A minibinder for a TIGR00282 family metallophosphoesterase

The target is a TIGR00282 family metallophosphoesterase, or possibly one domain of it. The site is a largely helical surface, edged by loops and a little strand, where charged and nonpolar side chains lie close together. Nothing has been tested at the bench: structures and binding outcomes alike are computed.

Target sequence: MNILFIGDIFGRTGRNLLRDNLIKIIVENHIDFTIANGENSAGGVGITREIYEDLISYGIDVVTLGNHAWAQKKIFDFIGHADRMVRPANYPEGTPGNPYVIVEVKGKRIAVINMCGRVFMDCLECPFKTIDRILNEIEGKADIKILDFHAEATSEKIAMGWYLDGRITAVLGTHTHVQTADERILPKGTAYITDVGMTGPTNSVLGVKTDIIIKKFLTNLPCKFEAAEDNGQINGVILRIDDNNIATDIERLKII

Starting minibinder, 64 residues: MKLGLTEEEKEILRLPADAFKSEEEFEEQNKKMRPINERFLKLYRATRSKEAAEEVRKRREERR

The predicted pose of the binder on its target:
């Protein structure tokens, strides 16, 4: 089983890169299932119905979100029926959308779970207690289990990796938009990377036009962030999973 | 892999996003691509599932 995870899709640049390249990546790497973080896909913040449907048509099987999930208010019009979209699980009970989804691929049941960190982010429910509850809920219902841990602090991400080692197939960090070079199989068999990175404009500050962000840091005054529209990159990881549902390899994907 | 795309469909899929001069032209091309991509992906996934079933059958035959 080969699973592709695409890092934070940023604006039109990120979407266009996947439109033009994702099918080739899937075929050339023998990918069976593709996950992508889509929370920045609408101009850098949030997602729309049309973008969700476009992403599915590009070859994405499940879209994960993050702290910007609610930025496009029209999400409430479709999230209840978006069966391939996952929002962070640690929002309060009654929050719309799916905290996880289970998809059958090649006779295997793949659970995709989305979670936000809390360090330097909103004070949601504890992600460590929330993942314990979810793992109990899906016991015997999923063969392969993948967490998109959308978090700011590397200490929270690394701690989650070790906490789940041997209990989950993979813990994949998102949010910071910078691909880390720390991908590994943890001692008990869990695949881990601190951050998958961003799929979006390279000549940018985390997807935003450089001059706007530099001006923000120099003046400390409010400014309207605008997505960069230069040439971009695809950041991702490929998970190779054996017949026993154990990750045997995690490989960084970086296409400029 | 031979997935049965027409030459017209292959040409539509080759056009990069920056080949279009307007947002309207780009969005219209995306609408053309959606059914082609969906059919391609359906065929690709079916081929992968068939290959997995063949692999299981071969392993059972080798145990005999």
């Amino acid at each position: 089983m080969n699973i592709l995870f695409i890092g934070d899709i940023f604006g039109r640049t990120g979407r266009n890169l996947l439109r033009d390249n994702l099918i080739k990546i899937i075929v050339e790497n023998h990918i069976d299932f593709t996950i992508a973080n889509g929370e920045n896909s609408a101009g850098g913040v949030g997602i729309t119905r049309e973008i969700y449907e476009d992403l599915i048509s590009y070859g994405i099987d499940v879209v994960t979100l993050g702290n910007h999930a609610w930025a496009q208010k029209k999400i409430f019009d479709f999230i209840g029926h978006a069966d391939r979209m996952v929002r962070p699980a640690n929002y309060p009970e009654g929050t719309p959308g799916n905290p996880y989804v289970i998809v059958e691929v090649k006779g295997k049941r793949i659970a995709v779970i989305n979670m936000c960190g809390r360090v330097f982010m909103d004070c949601l429910e504890c992600p460590f207690k929330t993942i314990d509850r979810i793992l109990n809920e899906i016991e015997g219902k999923a063969d392969i289990k993948i967490l998109d841990f959308h978090a700011e602090a590397t200490s929270e991400k690394i701690a989650m990796g070790w906490y789940l080692d041997g209990r989950i197939t993979a813990v994949l960090g998102t949010h910071t938009h910078v691909q880390t070079a720390d991908e590994r199989i943890l001692p008990k068999g869990t695949a881990y990377i601190t951050d998958v990175g961003m799929t979006g404009p390279t000549n940018s500050v985390l997807g935003v036009k450089t001059d706007i962000i530099i001006k923000k840091f120099l003046t400390n005054l409010p400014c309207k962030f605008e997505a960069a529209e230069d040439n971009g990159q695809i950041n991702g990881v490929i998970l190779r999973i054996d017949d026993n549902n154990i990750a045997t390899d995690i490989e960084r994907l970086k296409i400029i | 892999m031979k997935l049965g795309l027409t030459e017209e469909e292959k040409e539509i899929l080759r056009l990069p996003a920056d080949a279009f001069k307007s947002e309207e032209e780009f969005e219209e091309q995306n609408k053309k691509m959606r059914p082609i991509n969906e059919r391609f992906l359906k065929l690709y996934r079916a081929t992968r599932s068939k290959e997995a079933a063949e692999e299981v059958r071969k392993r059972r035959e080798e145990r005999r």

Each candidate is made from the working design, the best so far, and compared with it. The starting design has no reliable placement on the target.

The first candidate combines Asn37Ile and Arg45Lys in the binder's second helix, and the predicted effect on binding is unfavorable. An amide becomes a branched hydrocarbon and one positive group replaces another, but neither design docks convincingly, so no contacts explain the result.

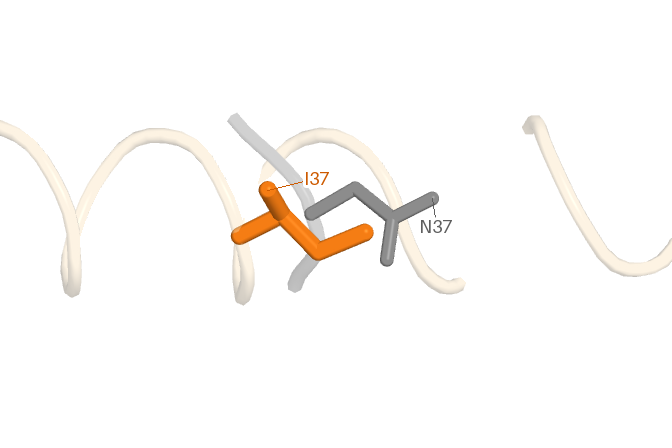
Asn37Ile with the old binder laid onto the new pose, the old side chain gray and the new orange; target residues, blue in other close-ups, are too distant to draw. The close-ups each come from a single predicted structure, whose polar contacts are dashed; the text goes by what most predictions agree on, which may be fewer bonds.

Introducing Asn37Val alone is expected to lower binding. Valine is a poor helix former and lacks the amide's hydrogen bonds, though with the pose still unsettled either explanation is a guess.

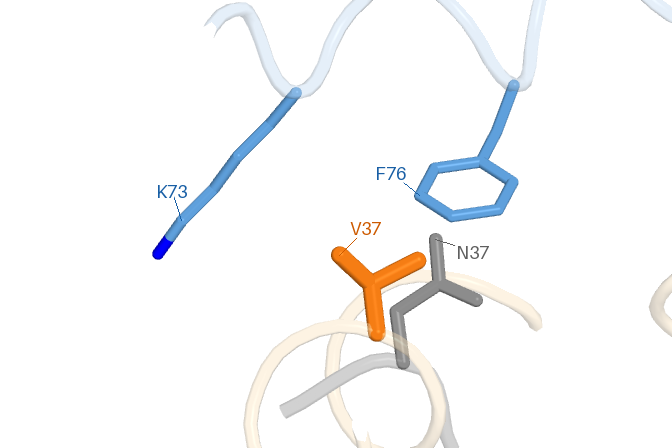
Asn37Val near target Lys73 and Phe76, with the old binder laid onto the new pose.

With Pro16Leu, in a binder loop, modelled binding seems weaker than for the working design. Removing the proline ring frees the backbone, but no trustworthy interface emerges.

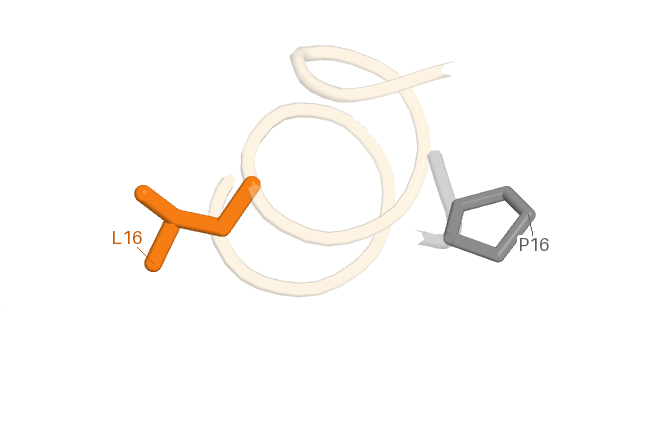
Pro16Leu with the old binder laid onto the new pose and no target residue near enough to draw.

For Pro16Tyr the computed effect is also unfavorable, and the placement stays uncertain. Since aliphatic and aromatic replacements both fare worse, the loop may benefit from proline's stiffness. The start remains the working design.

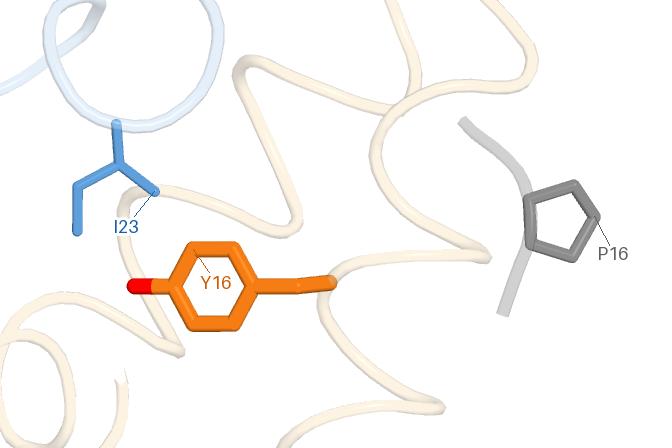
Pro16Tyr near target Ile23, with the old binder laid onto the new pose.

Introducing Glu27Arg in the second helix and Arg57Leu in the third is predicted to raise binding greatly. The binder now takes a definite pose. Its Leu57 lies against target Ile23, Lys24 and Val27, a mostly hydrocarbon surface that should suit leucine better than a charged group, while its Arg27 just grazes target Glu50. The leucine looks more involved, but neither change is tested alone. Both are carried forward.

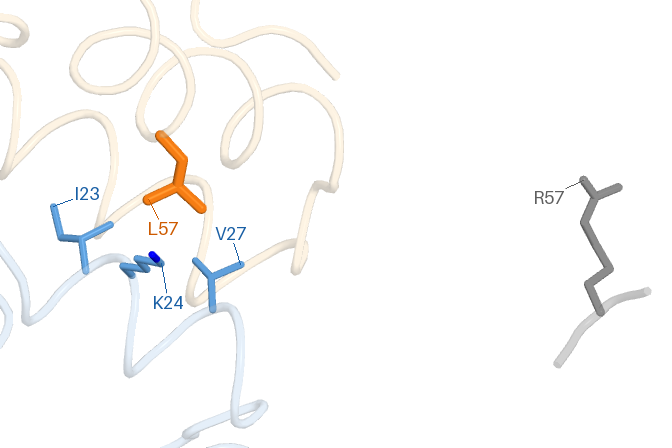
Arg57Leu with target Ile23, Lys24 and Val27, the old binder laid onto the new pose.

With Leu15Ile in the loop and Arg60Ile in the third helix, predicted binding is stronger again. Binder position 15 keeps its backbone hydrogen bond to target Arg19. Binder Arg60 makes a salt bridge with target Asp20 but sits near the like charge of target Arg19; isoleucine drops both and rests on target Ile23, which binder Val56 and Leu57 leave. Binder Ala17 and Arg63 also come to engage target Arg19. Trading mixed electrostatics for nonpolar packing plausibly helps, although the gain belongs to the pair. Both enter the working design.

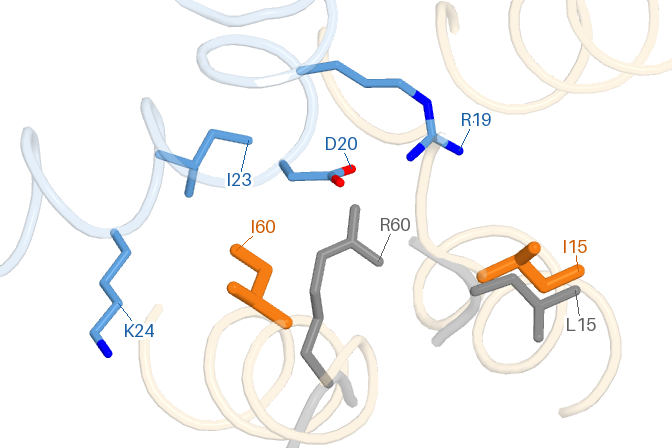
Arg60Ile and Leu15Ile with target Arg19, Asp20, Ile23 and Lys24.

The modelled effect of Arg45Ser, in the second helix, is strongly unfavorable. Arginine hydrogen-bonds to the backbone of target Gly59 and pairs with target Asp61, whereas serine holds no lasting contact. Binder Asn30 also loses its hydrogen bond to target Arg19, and new contacts from binder Glu23 and Tyr44 do not compensate. This position appears to need reach and positive charge.

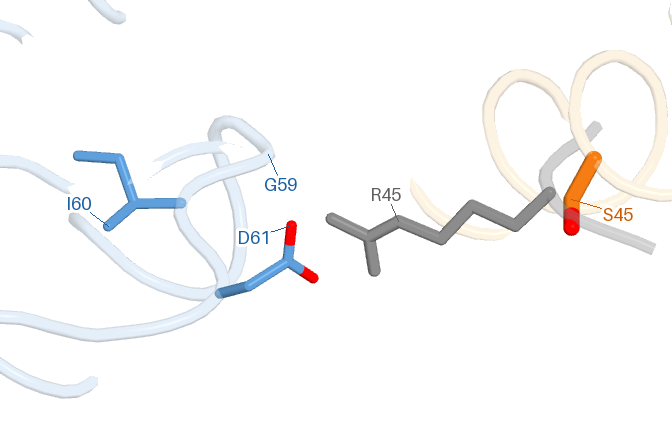
Arg45Ser with target Gly59, Ile60 and Asp61.

Introducing Arg48Glu, in the loop after the second helix, together with Leu57Ser is expected to lower binding sharply. Binder Arg48 forms a salt bridge with target Asp32 and a hydrogen bond to the backbone of target Ile31; glutamate gives these up and merely brushes target Lys106. Serine forfeits most of leucine's packing against target Lys24 and Val27. Either the charge reversal or the lost hydrocarbon could be responsible.

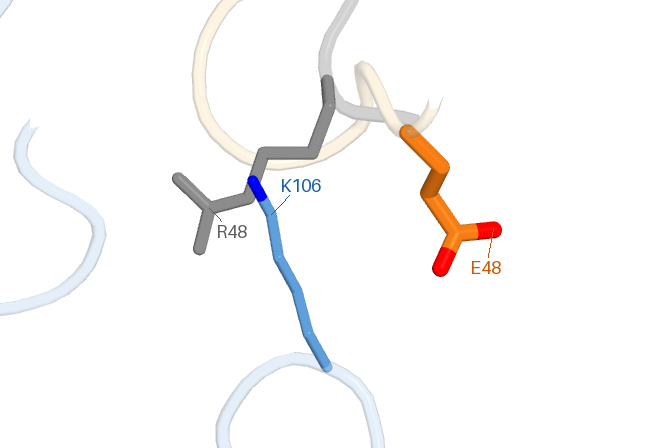
Arg48Glu near target Lys106, with the old binder laid onto the new pose.

For Glu61Asp, in the third helix, computed binding seems about level with the working design. The shorter acid keeps the salt bridge to target Lys24 and no longer lies near target Glu28, suggesting that this repulsion costs little. Glutamate stays.

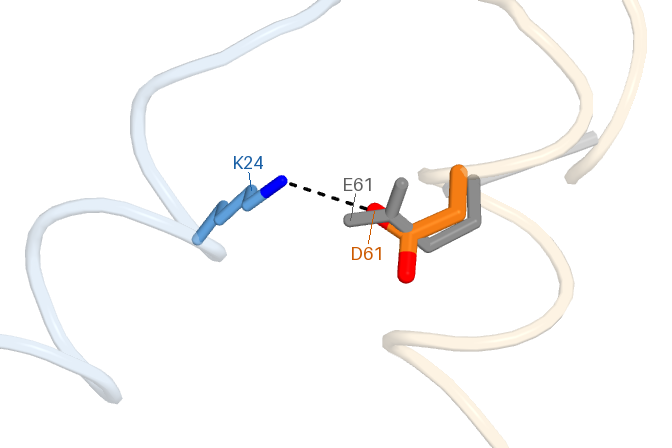
Glu61Asp with target Lys24.

Pairing Asn37His with Tyr44Leu in the second helix has a very unfavorable predicted effect. Histidine leans on target Ile23 but gives up asparagine's hydrogen bond to the backbone of target Ser57. Leucine still touches target Val27, though without tyrosine's ring or hydroxyl, and binder Met33 comes off target Tyr58. The helix may seat less well, through either change.

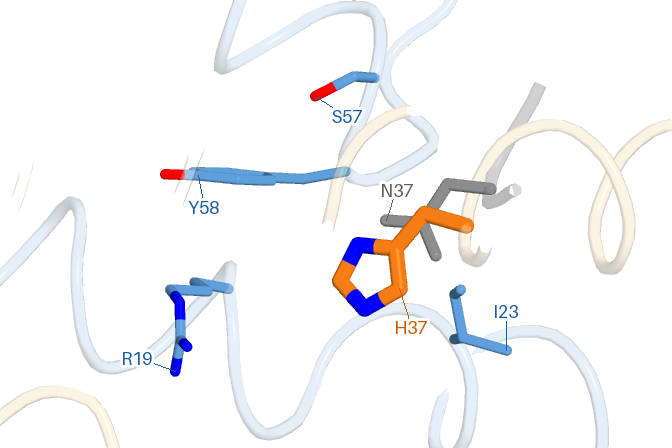
Asn37His with target Arg19, Ile23, Ser57 and Tyr58.

Introducing Phe20His in the loop before the second helix and Arg63Asn in the third helix is predicted to cut binding severely, and the pose becomes unreliable. In the working design, binder Phe20 hardly reaches target Arg19, while binder Arg63 hydrogen-bonds to the backbone of target Arg19 and Asp20. Asparagine may be too short for that job, but histidine could also disturb the loop.

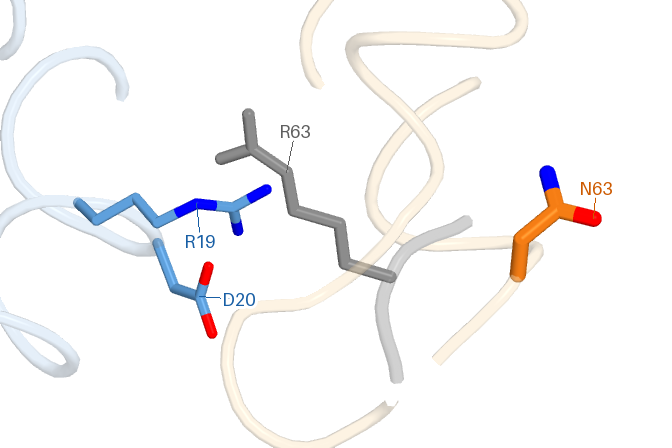
Arg63Asn with target Arg19 and Asp20, the variant laid onto the earlier design's pose.

With Phe26Leu in the second helix and Ala53Gly in the third, modelled binding seems far weaker. Leucine retains phenylalanine's contact with target Arg19 but not with target Asn16. Glycine removes the methyl group that meets target Val27 and may loosen the helix as well. The two effects cannot be separated here.

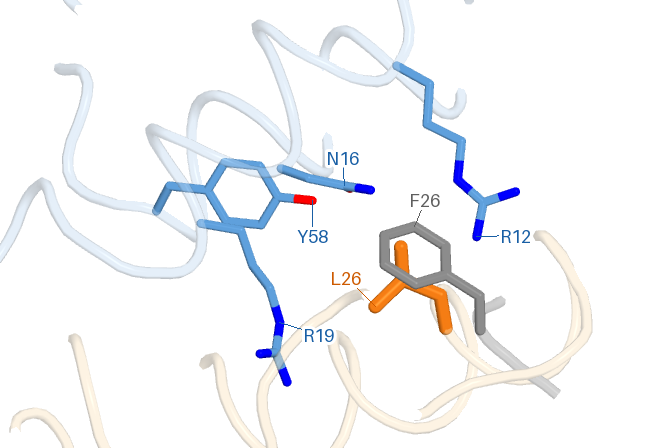
Phe26Leu with target Arg12, Asn16, Arg19 and Tyr58.

The computed effect of the loop change Ala17Gln is strongly unfavorable. Alanine tucks against target Asn16 and Arg19 while its backbone hydrogen-bonds to target Asp20. Glutamine touches only the asparagine, and a new salt bridge from binder Arg63 to target Asp20 does not make up the loss. The larger side chain probably keeps the loop from settling in.

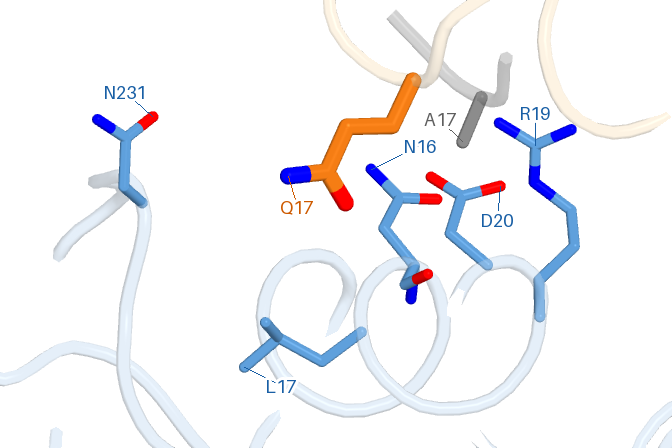
Ala17Gln with target Asn16, Leu17, Arg19, Asp20 and Asn231.

Introducing Asn37Ser and Glu38Gly is expected to lower binding greatly. The local contacts say little: serine preserves the hydrogen bond to the backbone of target Ser57, and binder position 38 skims that residue before and after. Farther away, binder Arg48 loses its bond to the backbone of target Ile31. A glycine within the helix may destabilize it, but the serine cannot be excluded.

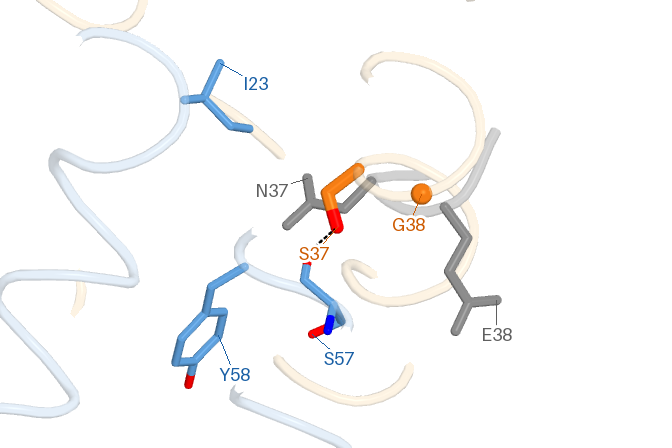
Asn37Ser and Glu38Gly with target Ile23, Ser57 and Tyr58.

For Phe26Met, predicted binding is stronger than for the working design, and the change is kept. Like leucine, methionine stays against target Arg19 and leaves target Asn16, so that lost contact seems insufficient to explain the earlier pair's decline. Binder Phe20 now meets target Arg19 as binder Ala17 withdraws from it, and binder Arg27 settles against target Asp54. Binder Glu23 gains a salt bridge to target Arg15, though poorer candidates show that too. Methionine's flexibility may let its neighbors fit better.

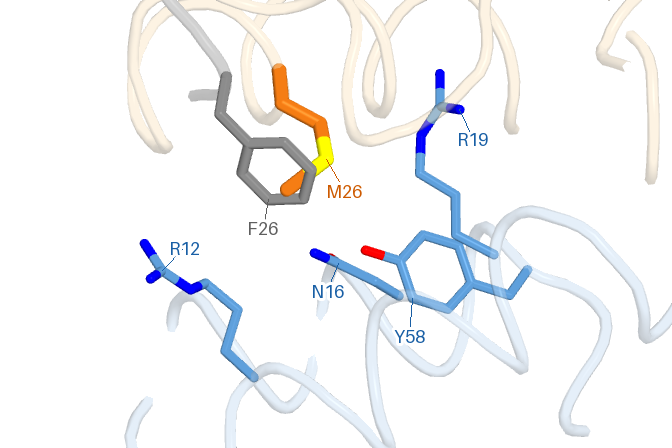
Phe26Met with target Arg12, Asn16, Arg19 and Tyr58.

The best design of the series carries Leu15Ile, Phe26Met, Glu27Arg, Arg57Leu and Arg60Ile. It ranks far above the start in predicted binding, with a confidently modelled interface.

Final sequence: MKLGLTEEEKEILRIPADAFKSEEEMREQNKKMRPINERFLKLYRATRSKEAAEEVLKRIEERR

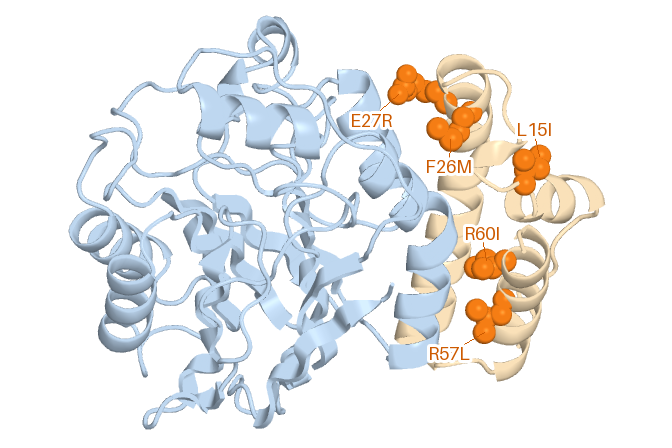
The whole final complex, target pale blue and binder pale orange, with side chains that differ from the start as orange spheres.

The predictions favor nonpolar cover over target Ile23, Ile26 and Val27, supplied here by binder Phe40, Leu41, Tyr44, Leu57 and Ile60. Beside that patch, they favor long positive side chains at binder positions 45 and 48, reaching target Asp61 and Asp32. Around target Arg19 and Asp20, they favor a small residue at binder position 17, backbone hydrogen bonds from its loop, and methionine over phenylalanine at binder position 26. The best design also pairs its Arg27 with target Asp54 and bonds to the target backbone through its Asn37 and Arg63, while either acid serves at binder position 61.

The clearest things to avoid in the binder are bulk at position 17 and a short, neutral side chain at 45. On the less direct evidence of paired changes, the predictions also argue against an acid at 48, polar or charged residues at 57 and 60, a shorter side chain at 63, and glycine within the helices.